The target is a TPR-like protein from leotiomyceta: MYMRALQGYEEVLGPKHTSTLDTVNNLGLLYSDQGNLKESEEMYMRALQGFEETLDAETLPRYRPALDTIWNLGDLFAAKGEVHKAKTIGLRVNYYLLIIRKESSQTT

The starting binder is a nanobody of 115 residues: QVQLQESGGGLVQAGGSLRLSCAVSGITFSMYNFYWYRQAPGKQRELVAIISRMGSTGYADSAKGRFTISRDNTKNTVYLQMDNLKPEDTAVYYCNAARGSLDYWGQGTQVTVSS

Folding the sequences together gives this model.
């Protein structure tokens, strides 16, 4: 189901369109549910990289599927005992949370 | 079918504490990340805290050191412990369950902090 949707999105919208990347993230979740942690990591990493390449720094943390992908990836690294990778993701999350707070306080 | 029901809001003096609860049904609770958001009158809704499926937590700067998010998978409930409350914390607080593109919201609970 998600594999056919991914192929369709890739052909019509391209591999880095947000609809394509949302489907890639959903595949990551499916693989995680199945215990396929390597495949899950590959999908989450692809989704995150695509979101970071196509969304600007203020948009990315407000696009909740992208924020959710970042959290899921950090959890995956922690579960695998990959402490350095988990820490790197945690620092990135903190940066994005600061961006969200800054924009919310900037109303004139 | 899916329900997120917040409770525990109310009126409290500055410096006081409240514990918000979000009771969840209609989804497999353990598979979701949970967020607390708040919205004050005339302002945009803002993220307060997140707890991941595996229990990792994150906080907005406005909440760090004062608020604690937690979850109880046996009771299908998410909590927000709010300590040292300030008038600027006055808002409607919303619980949000998220799994990829799936997104569910509660109806919110009012928190009012008086000086």
């Amino acid at each position: 189901m998600y594999m056919r949707a991914l192929q369709g999105y890739e052909e019509v919208l391209g591999p880095k369109h947000t609809s394509t990347l949302d489907t890639v993230n959903n595949l990551g979740l499916l693989y995680s549910d199945q215990g396929n942690l390597k495949e899950s990591e590959e999908m989450y990493m692809r989704a995150l990289q695509g979101f970071e390449e196509t969304l600007d720094a203020e948009t990315l943390p407000r696009y909740r599927p992208a924020l959710d992908t970042i959290w899921n990836l950090g959890d995956l690294f922690a579960a695998k005992g990959e402490v350095h990778k988990a820490k790197t993701i945690g620092l990135r999350v903190n940066y994005y949370l600061l961006i969200i707070r800054k924009e919310s306080s900037q109303t004139t | 079918q899916v329900q997120l029901q917040e409770s525990g809001g109310g009126l409290v003096q500055a410096g006081g504490s409240l514990r918000l609860s979000c009771a969840v049904s209609g989804i497999t609770f353990s598979m979701y990340n949970f967020y607390w958001y708040r919205q004050a009158p005339g302002k945009q809704r803002e993220l307060v805290a997140i707890i991941s499926r595996m229990g990792s937590t994150g906080y907005a700067d406005s909440a760090k050191g004062r608020f604690t998010i937690s979850r109880d998978n046996t009771k299908n409930t998410v909590y927000l412990q709010m300590d040292n409350l300030k008038p600027e914390d006055t808002a409607v607080y919303y619980c949000n369950a998220a799994r990829g593109s799936l997104d569910y919201w509660g109806q919110g609970t009012q928190v009012t902090v008086s000086s």

The site is a helical surface of the target. It includes the acidic D33, D68 and D75, the polar N26 and N72, the basic R64 and R101, and the nonpolar L29, L67 and W71. The nanobody meets it mainly through its loops CDR1, CDR2 and CDR3. Numbering runs sequentially along each chain, with no antibody scheme, and mutations always refer to the binder. Every structure and binding effect here is computed rather than measured.

What does S56→G + Y59→F do to the starting design? Predicted affinity rises, and this mutant becomes the working design. S56 lies against the target's W71, whereas glycine only grazes it, and position 59 stays at the fringe of the target's L97. The backbone of binder R53 gains a hydrogen bond to the target's D75. Glycine may let CDR2 settle differently, though neither mutation is tested alone.

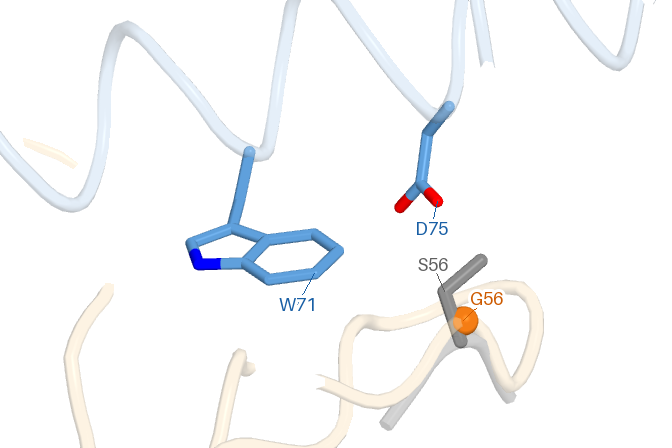
S56→G near the target's W71 and D75, with the old side chain gray, the new one orange and target residues blue. Throughout, dashed lines are the polar contacts of just the one model drawn; the text counts only contacts that most of the models share.

How does N33→D + S101→T fare? Predicted affinity falls sharply, so neither is kept. In the working design, binder N33 hydrogen-bonds to the target's D68 and N72, and S101 to its N26. The mutant cannot be placed reliably. Putting a carboxylate beside D68 is a plausible cause, since like charges repel.

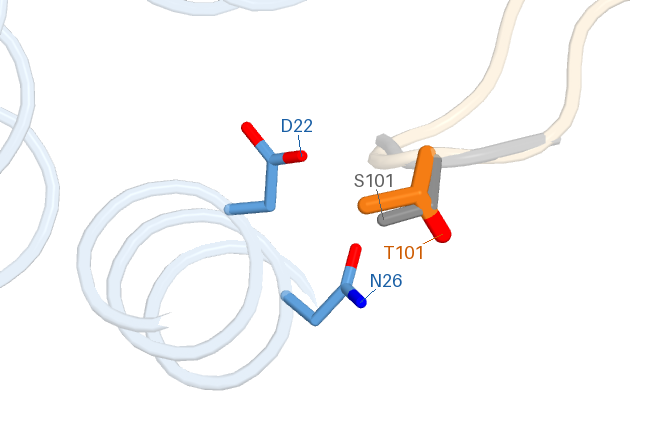
S101→T by the target's D22 and N26, overlaid on the earlier pose.

What about N33→S alone? Predicted affinity falls, and asparagine stays. The model finds no dependable binding arrangement. Serine is polar but shorter, so it may fail to reach the target's D68 and N72 as asparagine does.

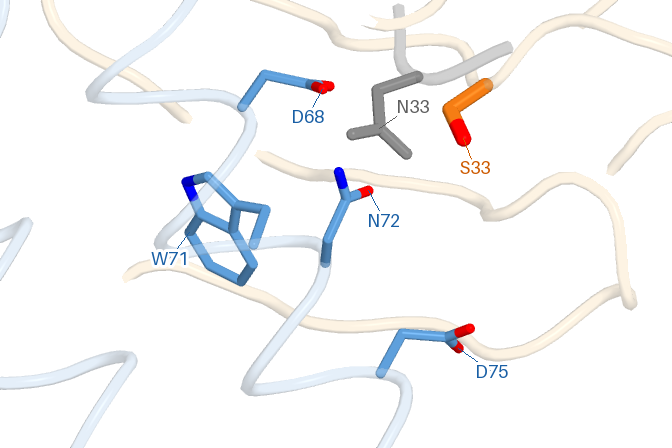
N33→S with the target's D68, W71, N72 and D75.

And N33→H + S101→T? Predicted affinity is about unchanged, and the working design stands. Histidine keeps the bond to the target's N72 and rests against D68 and W71. Threonine keeps serine's bonds to the target's N26 and also touches D22. However, the D68 hydrogen bonds from binder positions 33 and 35 disappear, so gains and losses may cancel.

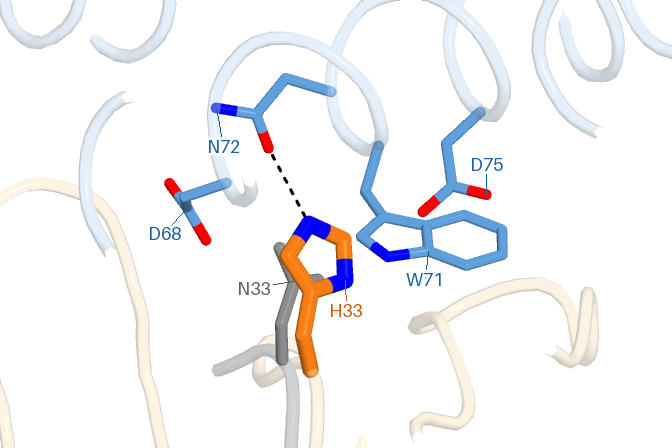
N33→H among the target's D68, W71, N72 and D75.

Where does M54→L + N96→L take us? Predicted affinity rises, and both are carried forward. In CDR2, leucine repeats methionine's contact and backbone hydrogen bond with the target's D75. In CDR3, N96 hardly reaches the target's R64, but leucine sits against it. Arginine's long carbon stem can suit a nonpolar neighbour, which may explain the gain, although the mutations are not separated.

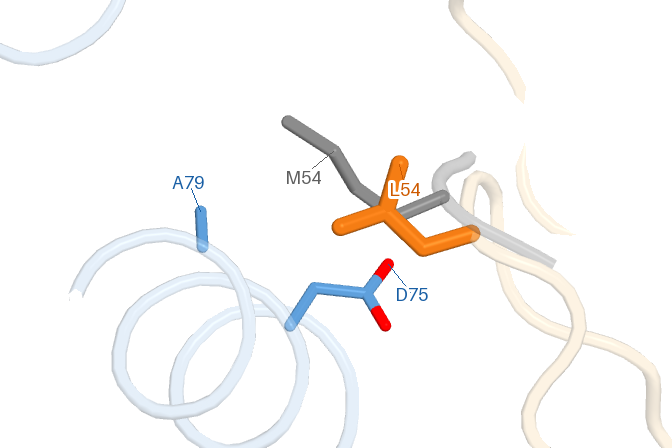
M54→L beside the target's D75 and A79.

On this background, what does N33→H do by itself? Predicted affinity rises, and histidine joins the working design. Again it bonds to the target's N72 and lies against D68 and W71, while position 33 and binder Y35 give up their hydrogen bonds to D68. A ring that offers both packing surface and a polar nitrogen seems worth that trade. The earlier histidine mutant differs at positions 54, 96 and 101, so we cannot say which difference keeps it level.

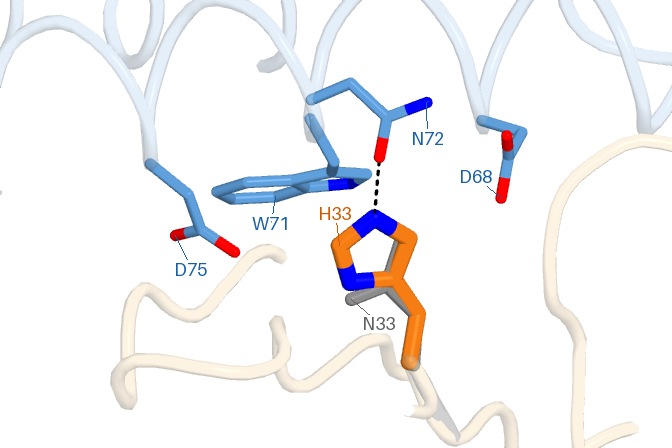
N33→H against the target's D68, W71, N72 and D75.

What would you expect from G58→P + A98→S? Predicted affinity falls, and the pair is dropped. Proline meets the target's W71 and G90 where glycine makes little contact, and serine replaces alanine's packing against the target's R64 with a hydrogen bond. Binder I50 and F59 gain contacts too. But binder R53 and L54 lose their backbone bonds to the target's D75, and Y35 leaves its L67. A rigid proline may pull CDR2 out of position.

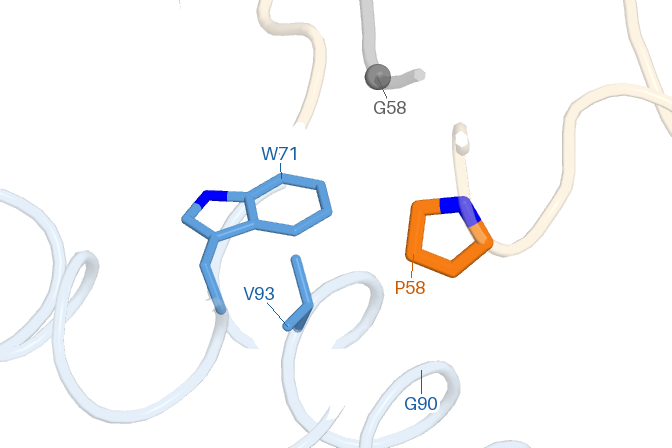
G58→P near the target's W71, G90 and V93, with the old binder overlaid on the new pose.

How about G58→S + D103→Q? Predicted affinity rises, giving a new working design. Serine hydrogen-bonds to the target's W71 and touches V93. Glutamine exchanges aspartate's salt bridge to the target's R64 for a hydrogen bond, and binder Y35 regains its bond to the backbone of D68. Either mutation could be responsible, but that salt bridge appears dispensable.

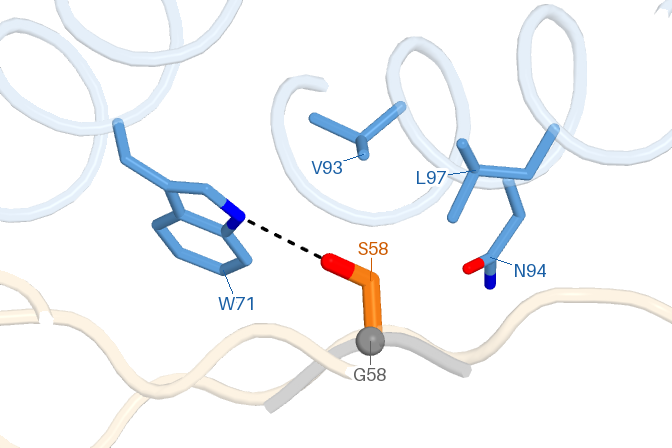
G58→S with the target's W71, V93, N94 and L97.

What happens with H33→A + R99→L? Predicted affinity falls steeply, and both are discarded. No trustworthy complex emerges. Alanine lacks the ring that meets the target's W71 and N72. Binder R99 lies along the target's L29 and forms a salt bridge with its D33, a bridge leucine cannot make. Either loss could account for the drop.

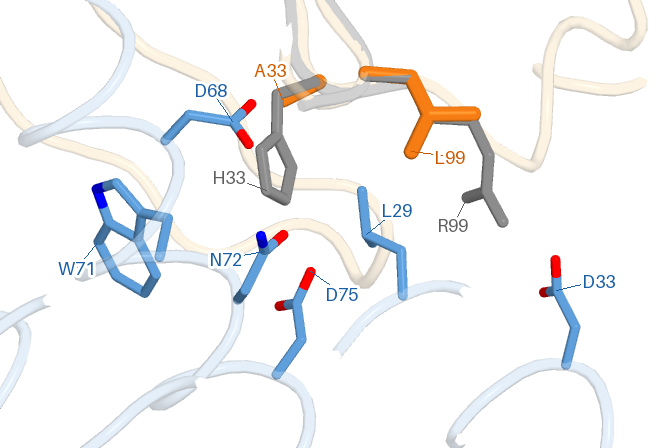
R99→L and H33→A, overlaid on the earlier pose, with the target's L29, D33, D68, W71, N72 and D75.

Suppose we try L96→Y + R99→L? Here too predicted affinity falls a long way, and the working design is unchanged. The binder's placement is uncertain, so we can only infer why. The charge facing the target's D33 is gone, and tyrosine may be too bulky where leucine meets the target's R64.

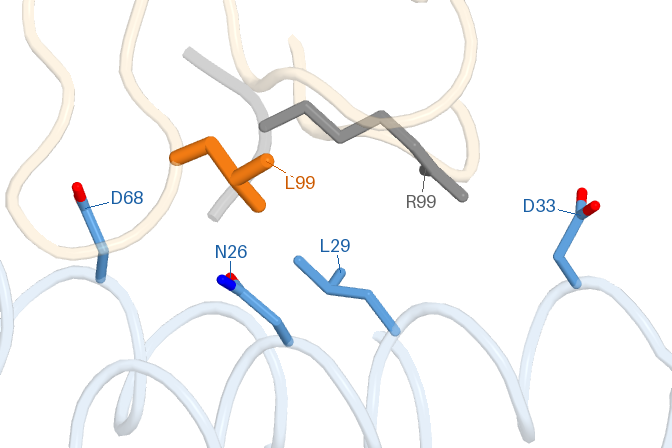
R99→L near the target's N26, L29, D33 and D68.

What does R99→G + S101→T give? A large fall in predicted affinity, with no reliable model of the complex, so it is set aside. Glycine removes the whole side chain that reaches the target's L29 and D33. Since T101 retains the bonds to the target's N26 in an earlier mutant, suspicion rests mainly on position 99.

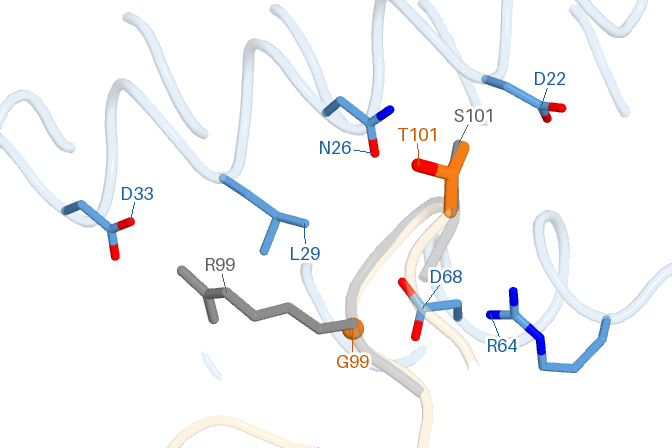
S101→T and R99→G, overlaid on the earlier pose, with the target's D22, N26, L29, D33, R64 and D68.

How does the target respond to A98→Y + R99→K? Predicted affinity falls heavily, and neither is adopted. The bound arrangement is again unresolved. Lysine preserves the positive charge but lacks arginine's reach and forked tip for the target's D33. Tyrosine may also crowd the target's R64, so lysine itself has not had a clean test.

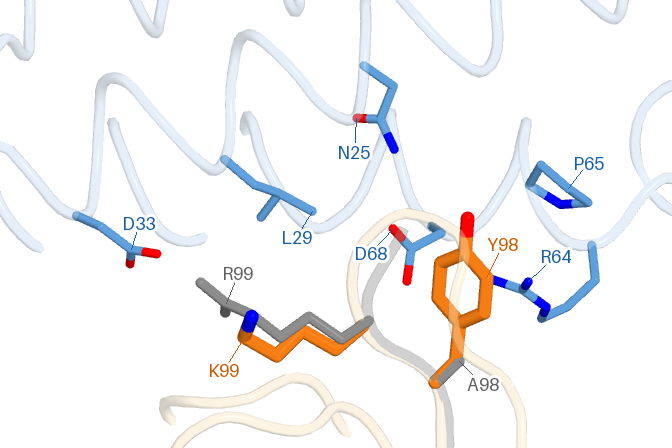
A98→Y and R99→K, overlaid on the earlier pose, with the target's N25, L29, D33, R64, P65 and D68.

What comes of T57→W + A98→N + Q103→E? Predicted affinity falls, and we keep the working design. Tryptophan, like threonine, only brushes the target's W71. Asparagine contacts the target's R64 and D68, and glutamate restores a salt bridge to R64. Binder Y37 gains a bond to R64, and S58 switches its bond from W71 to N94. Meanwhile binder Y35 loses its bond to D68, and the G100 backbone its bond to R64. The rearrangement around R64 may cost more than the salt bridge returns.

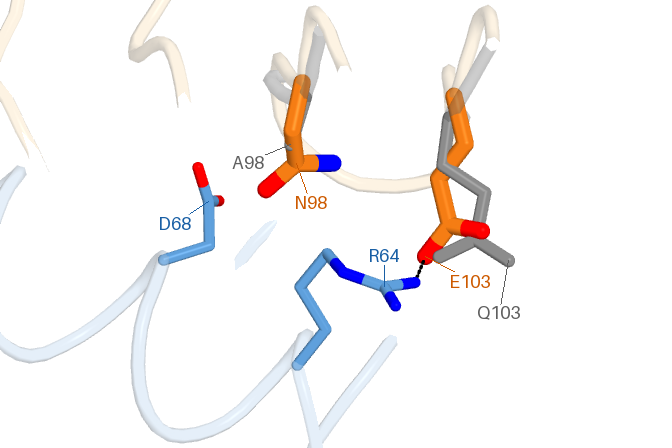
A98→N and Q103→E beside the target's R64 and D68.

And what of M31→K + R53→A + S101→T? Predicted affinity rises, and all three enter the working design. M31 scarcely reaches the target's D33, whereas lysine forms a salt bridge with it. Alanine keeps the bond from position 53 to the target's D75, which uses only the backbone. Threonine holds the target's N26 and adds contact with D22, while binder S58 shifts its bond from W71 to N94. The new charge pair is an attractive explanation, but it is not isolated.

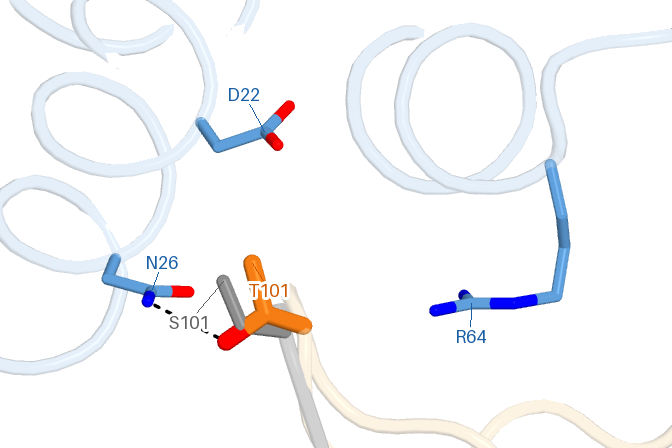
S101→T with the target's D22, N26 and R64.

Where does S52→D + L96→F lead? Predicted affinity falls markedly, and the mutant is left behind without a credible docked structure. Binder S52 touches the target's W71 and hydrogen-bonds to D75, which aspartate would probably repel. Phenylalanine, like tyrosine before it, may also fit poorly against the target's R64.

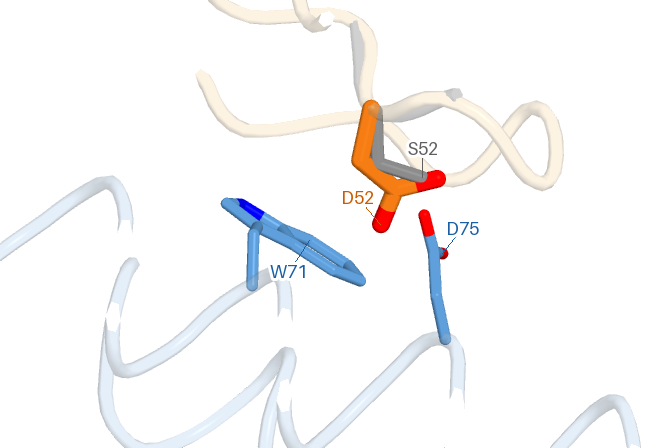
S52→D by the target's W71 and D75, overlaid on the earlier pose.

What is the effect of G100→D + Q103→D? There is a steep fall in predicted affinity, so both are rejected. The model cannot settle on a placement. The G100 backbone bonds to the target's R64 and D68, and aspartate would bring bulk and negative charge close to D68. Earlier working designs accommodate D103, making position 100 the likelier cause.

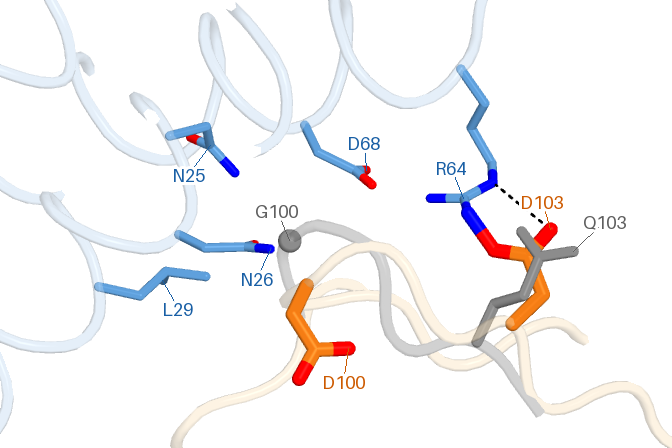
G100→D and Q103→D near the target's N25, N26, L29, R64 and D68.

What does R99→G do on its own? Predicted affinity falls sharply, the binding position becomes uncertain, and arginine stays. This time the loss belongs to position 99 alone. Arginine's contact with the target's L29 and bridge to D33 seem central, since even binder K31, which also faces D33, does not compensate.

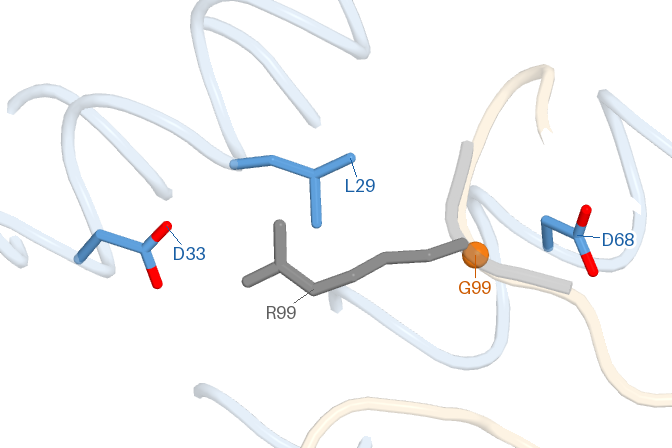
R99→G with the target's L29, D33 and D68.

The best design overall is the working design completed by M31→K + R53→A + S101→T. It also carries N33→H + M54→L + S56→G + G58→S + Y59→F + N96→L + D103→Q. Its predicted affinity is far above that of the start, and its interface is modelled with confidence.

Its sequence is: QVQLQESGGGLVQAGGSLRLSCAVSGITFSKYHFYWYRQAPGKQRELVAIISALGGTSFADSAKGRFTISRDNTKNTVYLQMDNLKPEDTAVYYCLAARGTLQYWGQGTQVTVSS

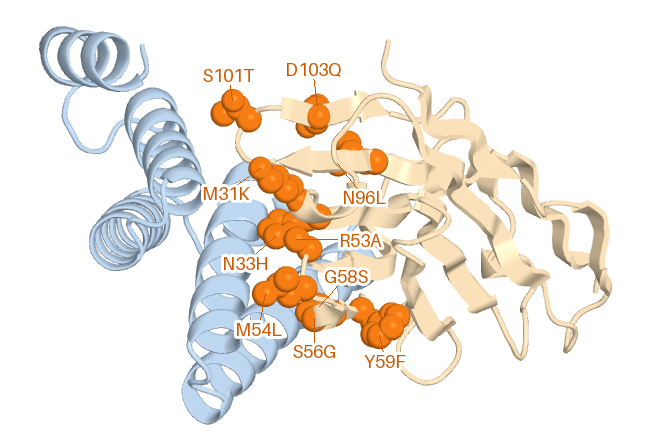
The whole final complex, with the target pale blue, the binder pale orange and side chains that differ from the start as orange spheres.

So what does this target want? The predictions favor positive charge facing its D33, above all from binder R99, which also covers L29, with K31 alongside. At binder position 33 they favor histidine, which meets the target's D68, W71 and N72 together. In CDR2, I50 and S52 lie against the target's W71, while the S52 hydroxyl and the backbone at 53 and 54 hold D75. A small polar side chain at 58 reaches the target's V93 and N94.

Around the target's R64, the favored set is binder Y35, a leucine at 96, a small alanine at 98 and a neutral glutamine at 103. Glycine at 100 lets the backbone bond to R64 and D68, and serine or threonine at 101 engages the target's N26.

The predictions argue against removing R99 or shortening residue 33. With less certainty, because these mutations come in combinations, they also disfavor aspartate at 33, 52 or 100, proline at 58, aromatic rings at 96 and anything larger than alanine at 98.